The target is an arsenate reductase (glutaredoxin) from Bacteroidota, an enzyme of the family that reduces arsenate to arsenite.

Target sequence: MMIQILHNNRCSKSRCALQYLENEHIAHQVIPYLENPLNKEELRELINKLGITPEALVRKNEAVYKEHYQDKTFSDEEWISILTENPILIERPIVIKGNKAVIGRPLETVVELLKA

Starting nanobody: QVQLQESGGGLVQAGGSLRLSCAASGSTLSSYNIGWYRQAPGKEREFVAAIATDGTLFYADSVKGRFTISRDNAKNTVYLQMNSLKPEDTAVYYCAVEDEEDGEILYWGQGTQVTVSS

In silico complex, binder last:
């Protein structure tokens, strides 16, 4: 089963997860989601695998969130549209194994996913 | 508050080497994840290398095997040894302190120019 990772090199947590996969010799595919953003269907599928609400995926420390979305209420579908349009808002890393995914914070969540 | 100062930049011919230094005041660098980033004109700032508090090393693919990050705790300094330089390495290089908990950058240095002539 091919492991996939949504990765951002500017994020130390994302680098830790990627290096774990490399050091453990786990076959994986890096998804460069900032350069090639997920479409809405792909993002819905990811959120289903994560088992969270779309809002829980949102990085609230980003400038675009603070300028445009802070202190506002949105539906799940509205959040999916916002995340599709603003991929920097998507929390990372995300590791996908089959029908399951985890946010790799802390790294132990990735370790647990890969044992299952 | 941590203040970061890079040094060691300059003009070098392709194939040459430079060593960048990142010194801090106001805190001990060994207590932080320290990264090197670079920004070429008209491009976004990109990751180059990092050293974690536990000594784990990270490199961008474009620099693996050519660049080495290291830390000298006695001098409170992080280094970036850059070998086999290419014109594509031309950029302003910044060191950065990274937040241990969320993995984001807390502080940037002032930057040092590296120019690699062909």
């Amino acid at each position: 089963m091919m492991i996939q990772i949504l990765h951002n090199n500017r994020c130390s947590k994302s680098r830790c997860a990627l290096q774990y996969l490399e050091n453990e010799h786990i076959a994986h595919q890096v998804i460069p989601y900032l350069e090639n953003p997920l479409n809405k269907e792909e993002l819905r599928e990811l959120i289903n695998k994560l088992g969270i609400t779309p809002e829980a995926l949102v990085r609230k420390n980003e400038a675009v969130y603070k300028e445009h979305y802070q202190d506002k209420t949105f539906s799940d579908e509205e959040w999916i549209s916002i995340l599709t349009e603003n991929p920097i808002l998507i929390e990372r890393p995300i590791v996908i194994k089959g029908n399951k995914a985890v946010i790799g914070r802390p790294l132990e969540t990735v370790v647990e996913l890969l044992k299952a | 508050q941590v203040q970061l100062q890079e040094s060691g930049g300059g003009l070098v011919q392709a194939g040459g080497s430079l060593r960048l230094s990142c010194a801090a005041s106001g805190s001990t660098l060994s207590s932080y994840n320290i990264g090197w980033y670079r920004q070429a004109p008209g491009k976004e700032r990109e990751f180059v290398a990092a050293i974690a508090t536990d000594g784990t090393l990270f490199y961008a693919d474009s620099v693996k095997g050519r660049f080495t990050i290291s830390r000298d705790n006695a001098k409170n300094t992080v280094y970036l040894q850059m070998n086999s330089l290419k014109p594509e390495d031309t950029a302003v290089y910044y060191c950065a302190v990274e937040d241990e908990e969320d993995g984001e950058i807390l502080y940037w240095g002032q930057g040092t120019q590296v120019t690699v002539s062909s």

The site is rich in arginine. It spans the target's helical residues S12, K13, R15, C16, Q19 and E22 and its loop residues N9, R10, C11, R59, N61, E62, R92 and R105. Numbering runs sequentially along each chain and follows no antibody scheme.

Each step adds mutations to the template, the best design so far, which is initially the starting nanobody. All structures and outcomes here are computed predictions, plausible but unconfirmed by experiment.

## Step 1: A50L/G103L

Introduced into the template, A50L/G103L produces a large loss in predicted binding. In the template, A50 of CDR2 grazes the target's R15, and G103 of CDR3 makes a backbone-to-backbone hydrogen bond with the target's S12. The variant cannot be placed reliably, so crowding by either leucine is only a possible explanation.

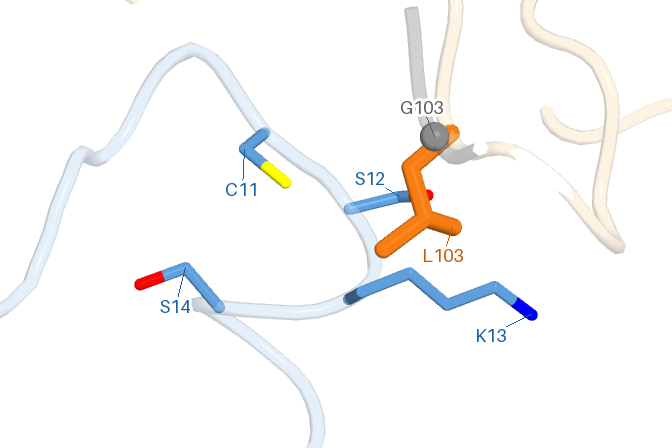
G103L overlaid on the template's pose, with the old side chain gray, the new one orange and target residues C11, S12, K13 and S14 blue. Each close-up shows one of several predicted models, with close polar atoms joined by dashes; some don't hold up in repeat predictions, and the text doesn't count them.

## Step 2: T56S/L57H/E100Y

If T56S/L57H/E100Y is tested, it is predicted to come out behind the template. Binder position 56 loses a faint contact with the target's Q19, while positions 57 and 100 keep their backbone hydrogen bonds to the target's Q19 and K13. These small differences do not explain the decline.

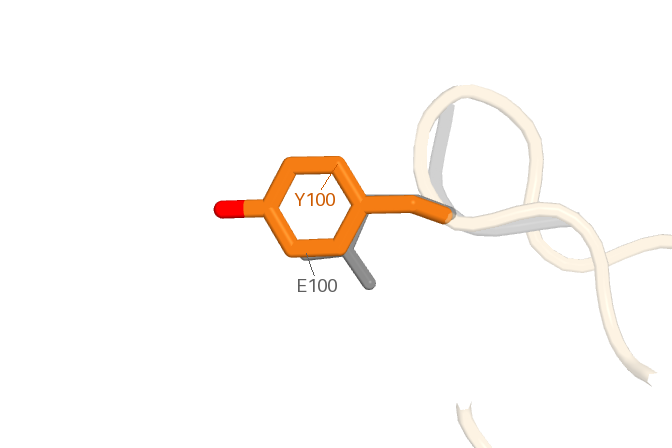
Close-up of the binder's E100Y mutation.

## Step 3: F58K/D102W

F58K/D102W is predicted to render the binder far less potent than the template. The binder's F58 originally rests against the target's R15, C16 and Q19, and its D102 has a backbone hydrogen bond to the target's R105. No dependable pose emerges. Lysine beside an arginine may be repelled, though the bulky tryptophan could also contribute.

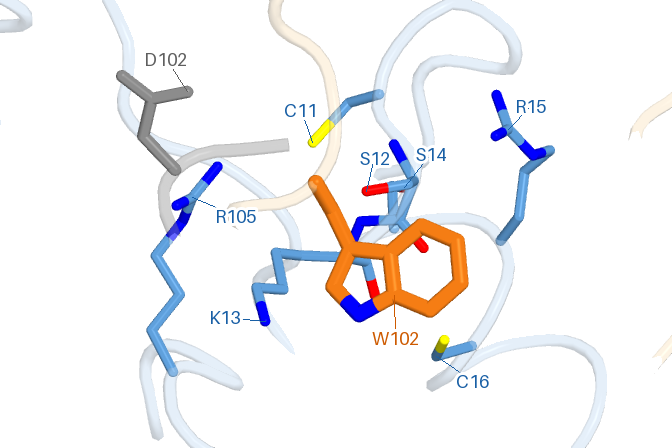
D102W overlaid on the template's pose, near target residues C11 through C16 and R105.

## Step 4: L57H/E98Q/D102L

For L57H/E98Q/D102L, the model expects binding to fall sharply. The template's E98 forms a salt bridge with the target's R15, which neutral glutamine cannot reproduce, while its L57 and D102 make backbone hydrogen bonds. The variant's placement is uncertain, but removing two acids plausibly reduces attraction to this basic site.

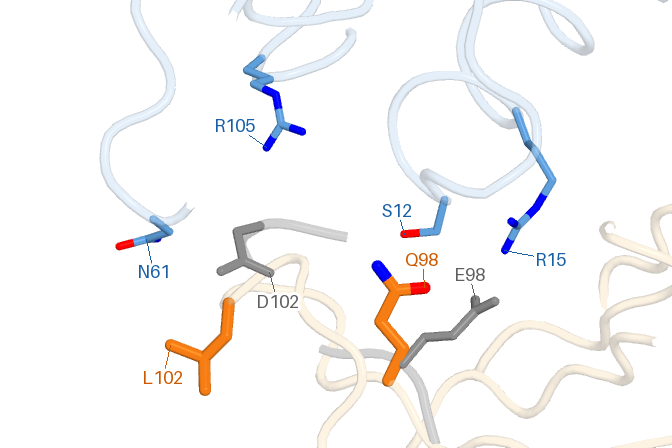
D102L and E98Q overlaid on the template's pose, with target residues S12, R15, N61 and R105.

## Step 5: F58D/G103F/I105L

Once F58D/G103F/I105L is in the sequence, predicted affinity is much lower. The binder gives up the ring that lies against the target helix and the glycine that bonds to the target's S12. Its I105 only brushes the target's R10 beforehand. With no trustworthy pose, the three effects cannot be separated.

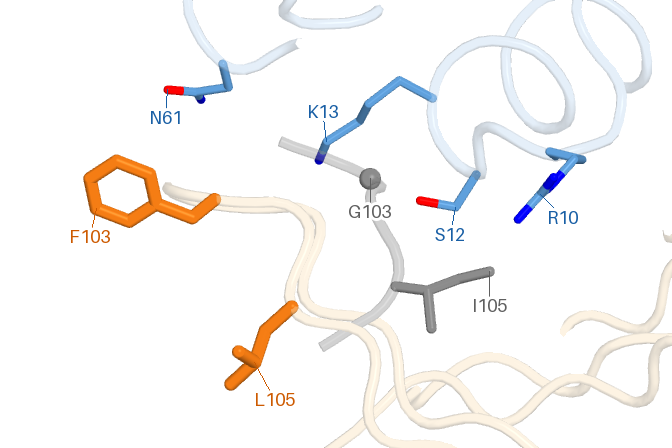
G103F and I105L overlaid on the template's pose, with target residues R10, S12, K13 and N61.

## Step 6: E98R/D102S/G103Y

Introduced into the template, E98R/D102S/G103Y produces a steep loss in modelled binding. Arginine replaces the acid paired with the target's R15, serine removes another negative charge, and tyrosine adds bulk beside the target's S12. Repulsion and crowding are reasonable guesses, as the model finds no convincing arrangement.

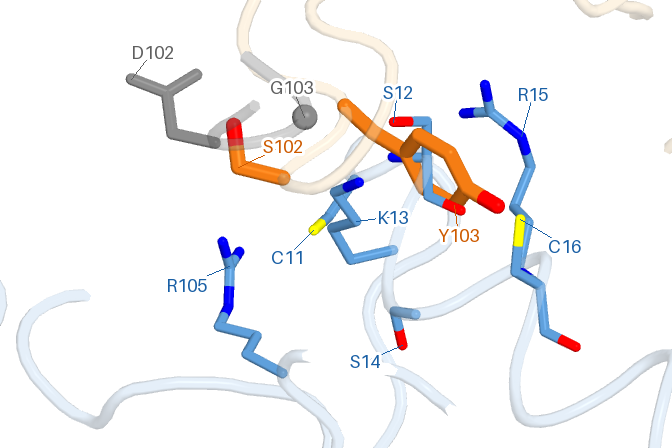
D102S and G103Y overlaid on the template's pose, near target residues C11 through C16 and R105.

## Step 7: L57W/G103K/E104R

If tested, L57W/G103K/E104R is expected to trail the template. The binder's E104 forms salt bridges with the target's R59 and R92, whereas R104 finds no stable partner. The new K103 lies against the target's N61 instead of bonding to S12, and the backbone bonds to the target's Q19 and R105 disappear. The binder's F58 shifts from the target's C16 and Q19 to L18, suggesting that the whole interface moves.

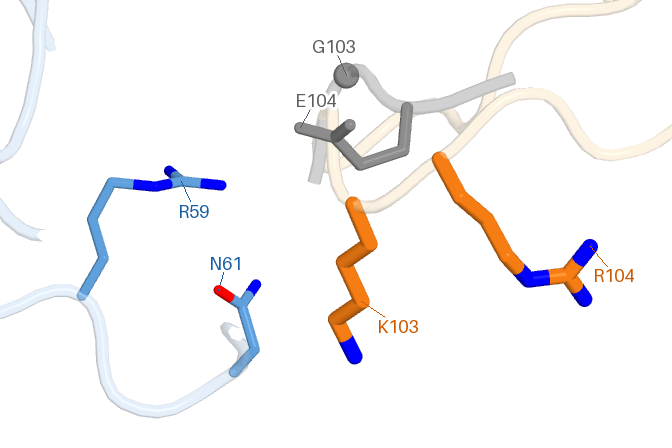
G103K and E104R with target residues R59 and N61, the template overlaid on the variant's pose.

## Step 8: A50L/E100D

A50L/E100D may render the binder much less potent, according to the prediction. Aspartate keeps the charge at binder position 100, whose hydrogen bond to the target's K13 involves backbone. Both variants carrying A50L lack a reliable pose, hinting that leucine fits poorly near the target's R15, but that mutation is never tested alone.

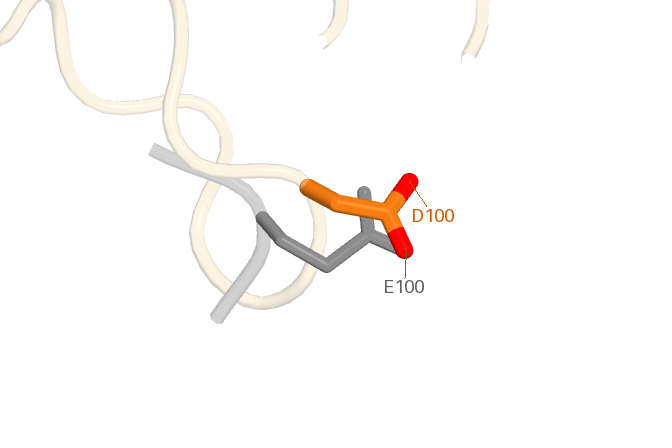
E100D overlaid on the template's pose.

## Step 9: L57H/F58Y

For L57H/F58Y, the model expects binding to fall. The binder's H57 keeps the backbone bond to the target's Q19, and its Y58 covers the target's R15, C16 and Q19 as phenylalanine does. Both replacements are more polar, but the contacts leave the loss unexplained.

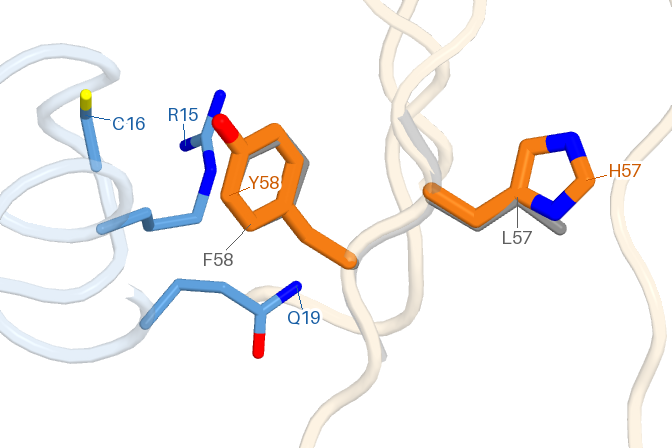
F58Y and L57H with target residues R15, C16 and Q19.

## Step 10: F58G/E98Q/E101S

With F58G/E98Q/E101S in the sequence, computed affinity is far lower. The binder loses both the ring and the charge that meet the target's R15, along with E101, which lightly contacts the target's K13 and R105. Leaving that R15 poorly partnered is a plausible cause, although no firm pose is available to check.

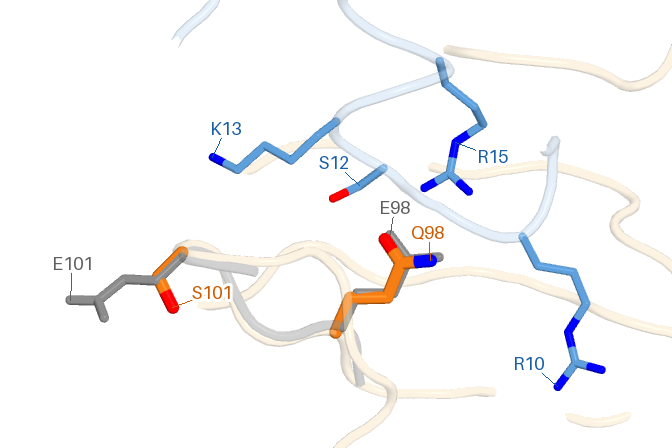
E101S and E98Q overlaid on the template's pose, with target residues R10, S12, K13 and R15.

## Step 11: F58Y/G103V

Added to the template, F58Y/G103V produces a loss in predicted binding. Tyrosine again preserves the helix contacts, but valine sits against the target's N61 and E62 in place of the bond to S12. The binder's D102 takes up the target's C11 and S12, while bonds to the target's K13, R105 and R59 are lost. CDR3 appears to rearrange at a net cost.

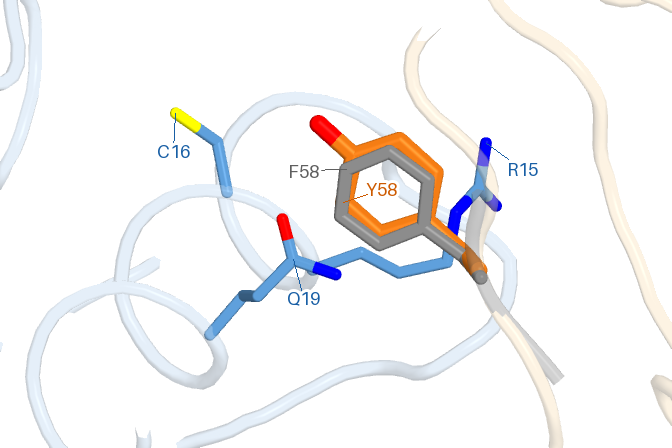
F58Y with target residues R15, C16 and Q19.

## Step 12: N33G/D102Y/E104D

If N33G/D102Y/E104D is tested, it is predicted to come out ahead, and it becomes the template. The binder's D104 retains the salt bridges to the target's R59 and R92 and adds a hydrogen bond to N61, though the target's like-charged E62 remains close. The new Y102 keeps the backbone bond to the target's R105, and G33 in CDR1 gives up a marginal contact with the target's S12. The shorter acid may fit better, but the gain belongs to the three mutations together.

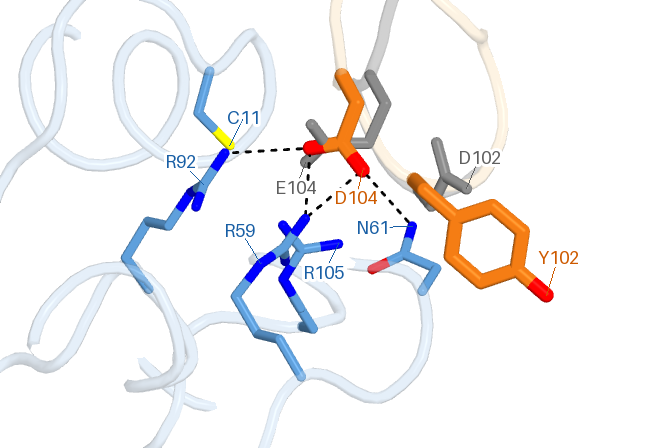
E104D and D102Y with target residues C11, R59, N61, R92 and R105.

## Step 13: F58W/G103H

F58W/G103H is expected to leave the binder far less potent than the new template. Tryptophan loses contact with the target's C16. Histidine nestles against the target's C11, K13 and R105 and hydrogen bonds to S12, R92 and R105. Although the binder's Y102 gains a backbone bond to the target's R59, its E100, Y102 and D104 lose their respective links to the target's K13, R105 and R92. The new contacts seem to displace more useful ones.

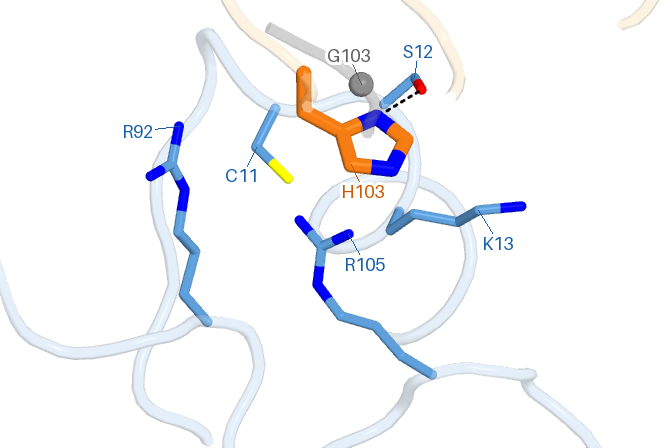
G103H with target residues C11, S12, K13, R92 and R105.

## Step 14: D99L/G103E

For D99L/G103E, the model expects binding to fall steeply. Leucine loses a slight contact with the target's S12, while glutamate touches the target's C11 and forms salt bridges with R59, R92 and R105. However, the binder's D104 loses the target's R59, and the backbone bonds to the target's S12, K13 and R105 vanish. Matching charge apparently cannot make up for a disturbed loop, though removing the acid at 99 may also matter.

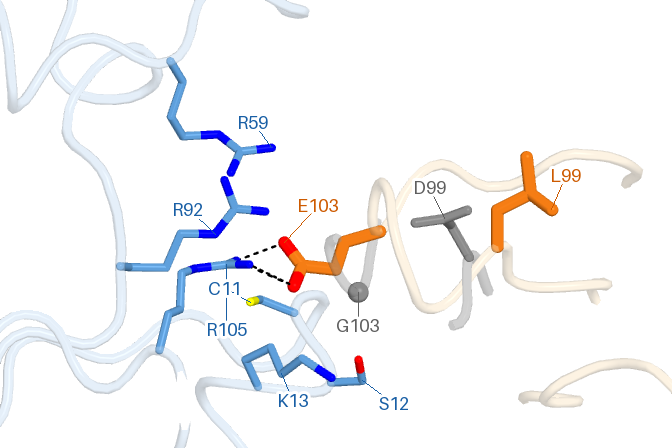
G103E and D99L with target residues C11, S12, K13, R59, R92 and R105.

## Step 15: L57T/I105P

Once L57T/I105P is in the sequence, predicted affinity is higher, and both mutations join the template. Threonine keeps the backbone bond to the target's Q19. Proline only skims the target's R10, against which isoleucine packs in the step 12 template. Elsewhere, the binder's E101 gains a backbone bond to the target's R105, and its Y102 settles against the target's N61. Proline may stiffen CDR3 in a useful shape, but its effect is not separated from threonine's.

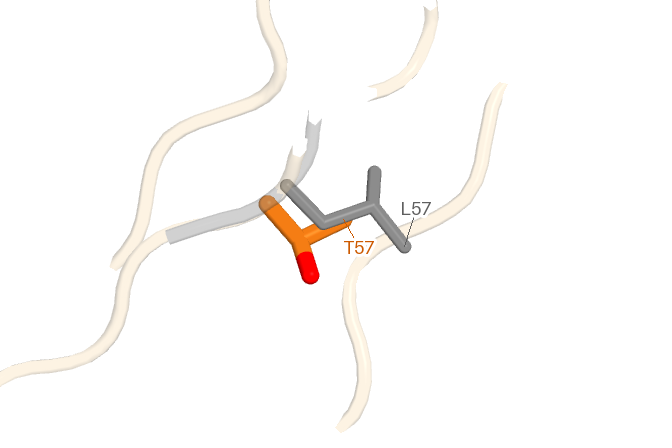
Close-up of the binder's L57T mutation.

## Step 16: F58H/E100K/D104W

Introduced into the template, F58H/E100K/D104W produces a large loss in computed binding. Histidine retains only the target's R15, and lysine loses the backbone bond to the target's K13. Tryptophan trades the salt bridges and hydrogen bond of aspartate for packing against the target's N8, R10, C11 and R92. The binder's T57 and E101 also lose their backbone bonds. Bulk seems a poor substitute for these polar contacts.

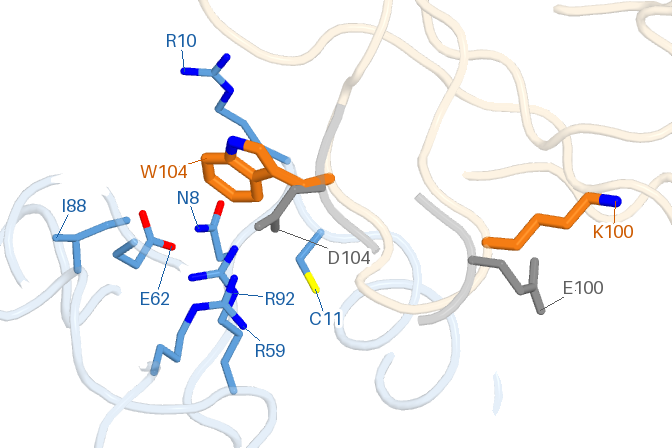
D104W and E100K with target residues N8, R10, C11, R59, E62, I88 and R92.

## The resulting design

The best design is that of step 15, carrying N33G/L57T/D102Y/E104D/I105P. It is predicted to bind far better than the starting nanobody.

Final sequence: QVQLQESGGGLVQAGGSLRLSCAASGSTLSSYGIGWYRQAPGKEREFVAAIATDGTTFYADSVKGRFTISRDNAKNTVYLQMNSLKPEDTAVYYCAVEDEEYGDPLYWGQGTQVTVSS

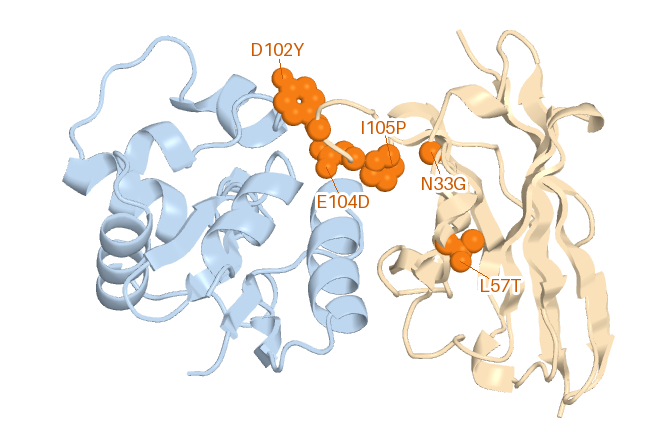
The final complex, with the target pale blue, the binder pale orange and side chains that differ from the start as orange spheres.

## What this target wants

Along the target helix, the predictions favor phenylalanine at binder position 58, lying over the target's R15, C16 and Q19, and glutamate at 98, paired with that same R15. Threonine at binder position 57 preserves the backbone bond to the target's Q19. The framework also contributes, though it is never varied: the binder's Y37 and R45 meet the target's R10, and its F47 meets the target's N9 and R15.

In CDR3, they favor backbone hydrogen bonds from binder positions 100 to 103 to the target's K13, R105 and S12, with glycine at 103. An acid at 104 serves the target's R59 and R92, and the preferred combination has aspartate there, tyrosine at 102 and proline at 105.

The predictions argue against replacing the binder's F58, E98 or G103, placing leucine at 50, or adding positive charge at this basic site. Every such variant falls behind, although each also carries other mutations. Extra contacts at one position do not appear to help when they cost the rest of CDR3 its bonds.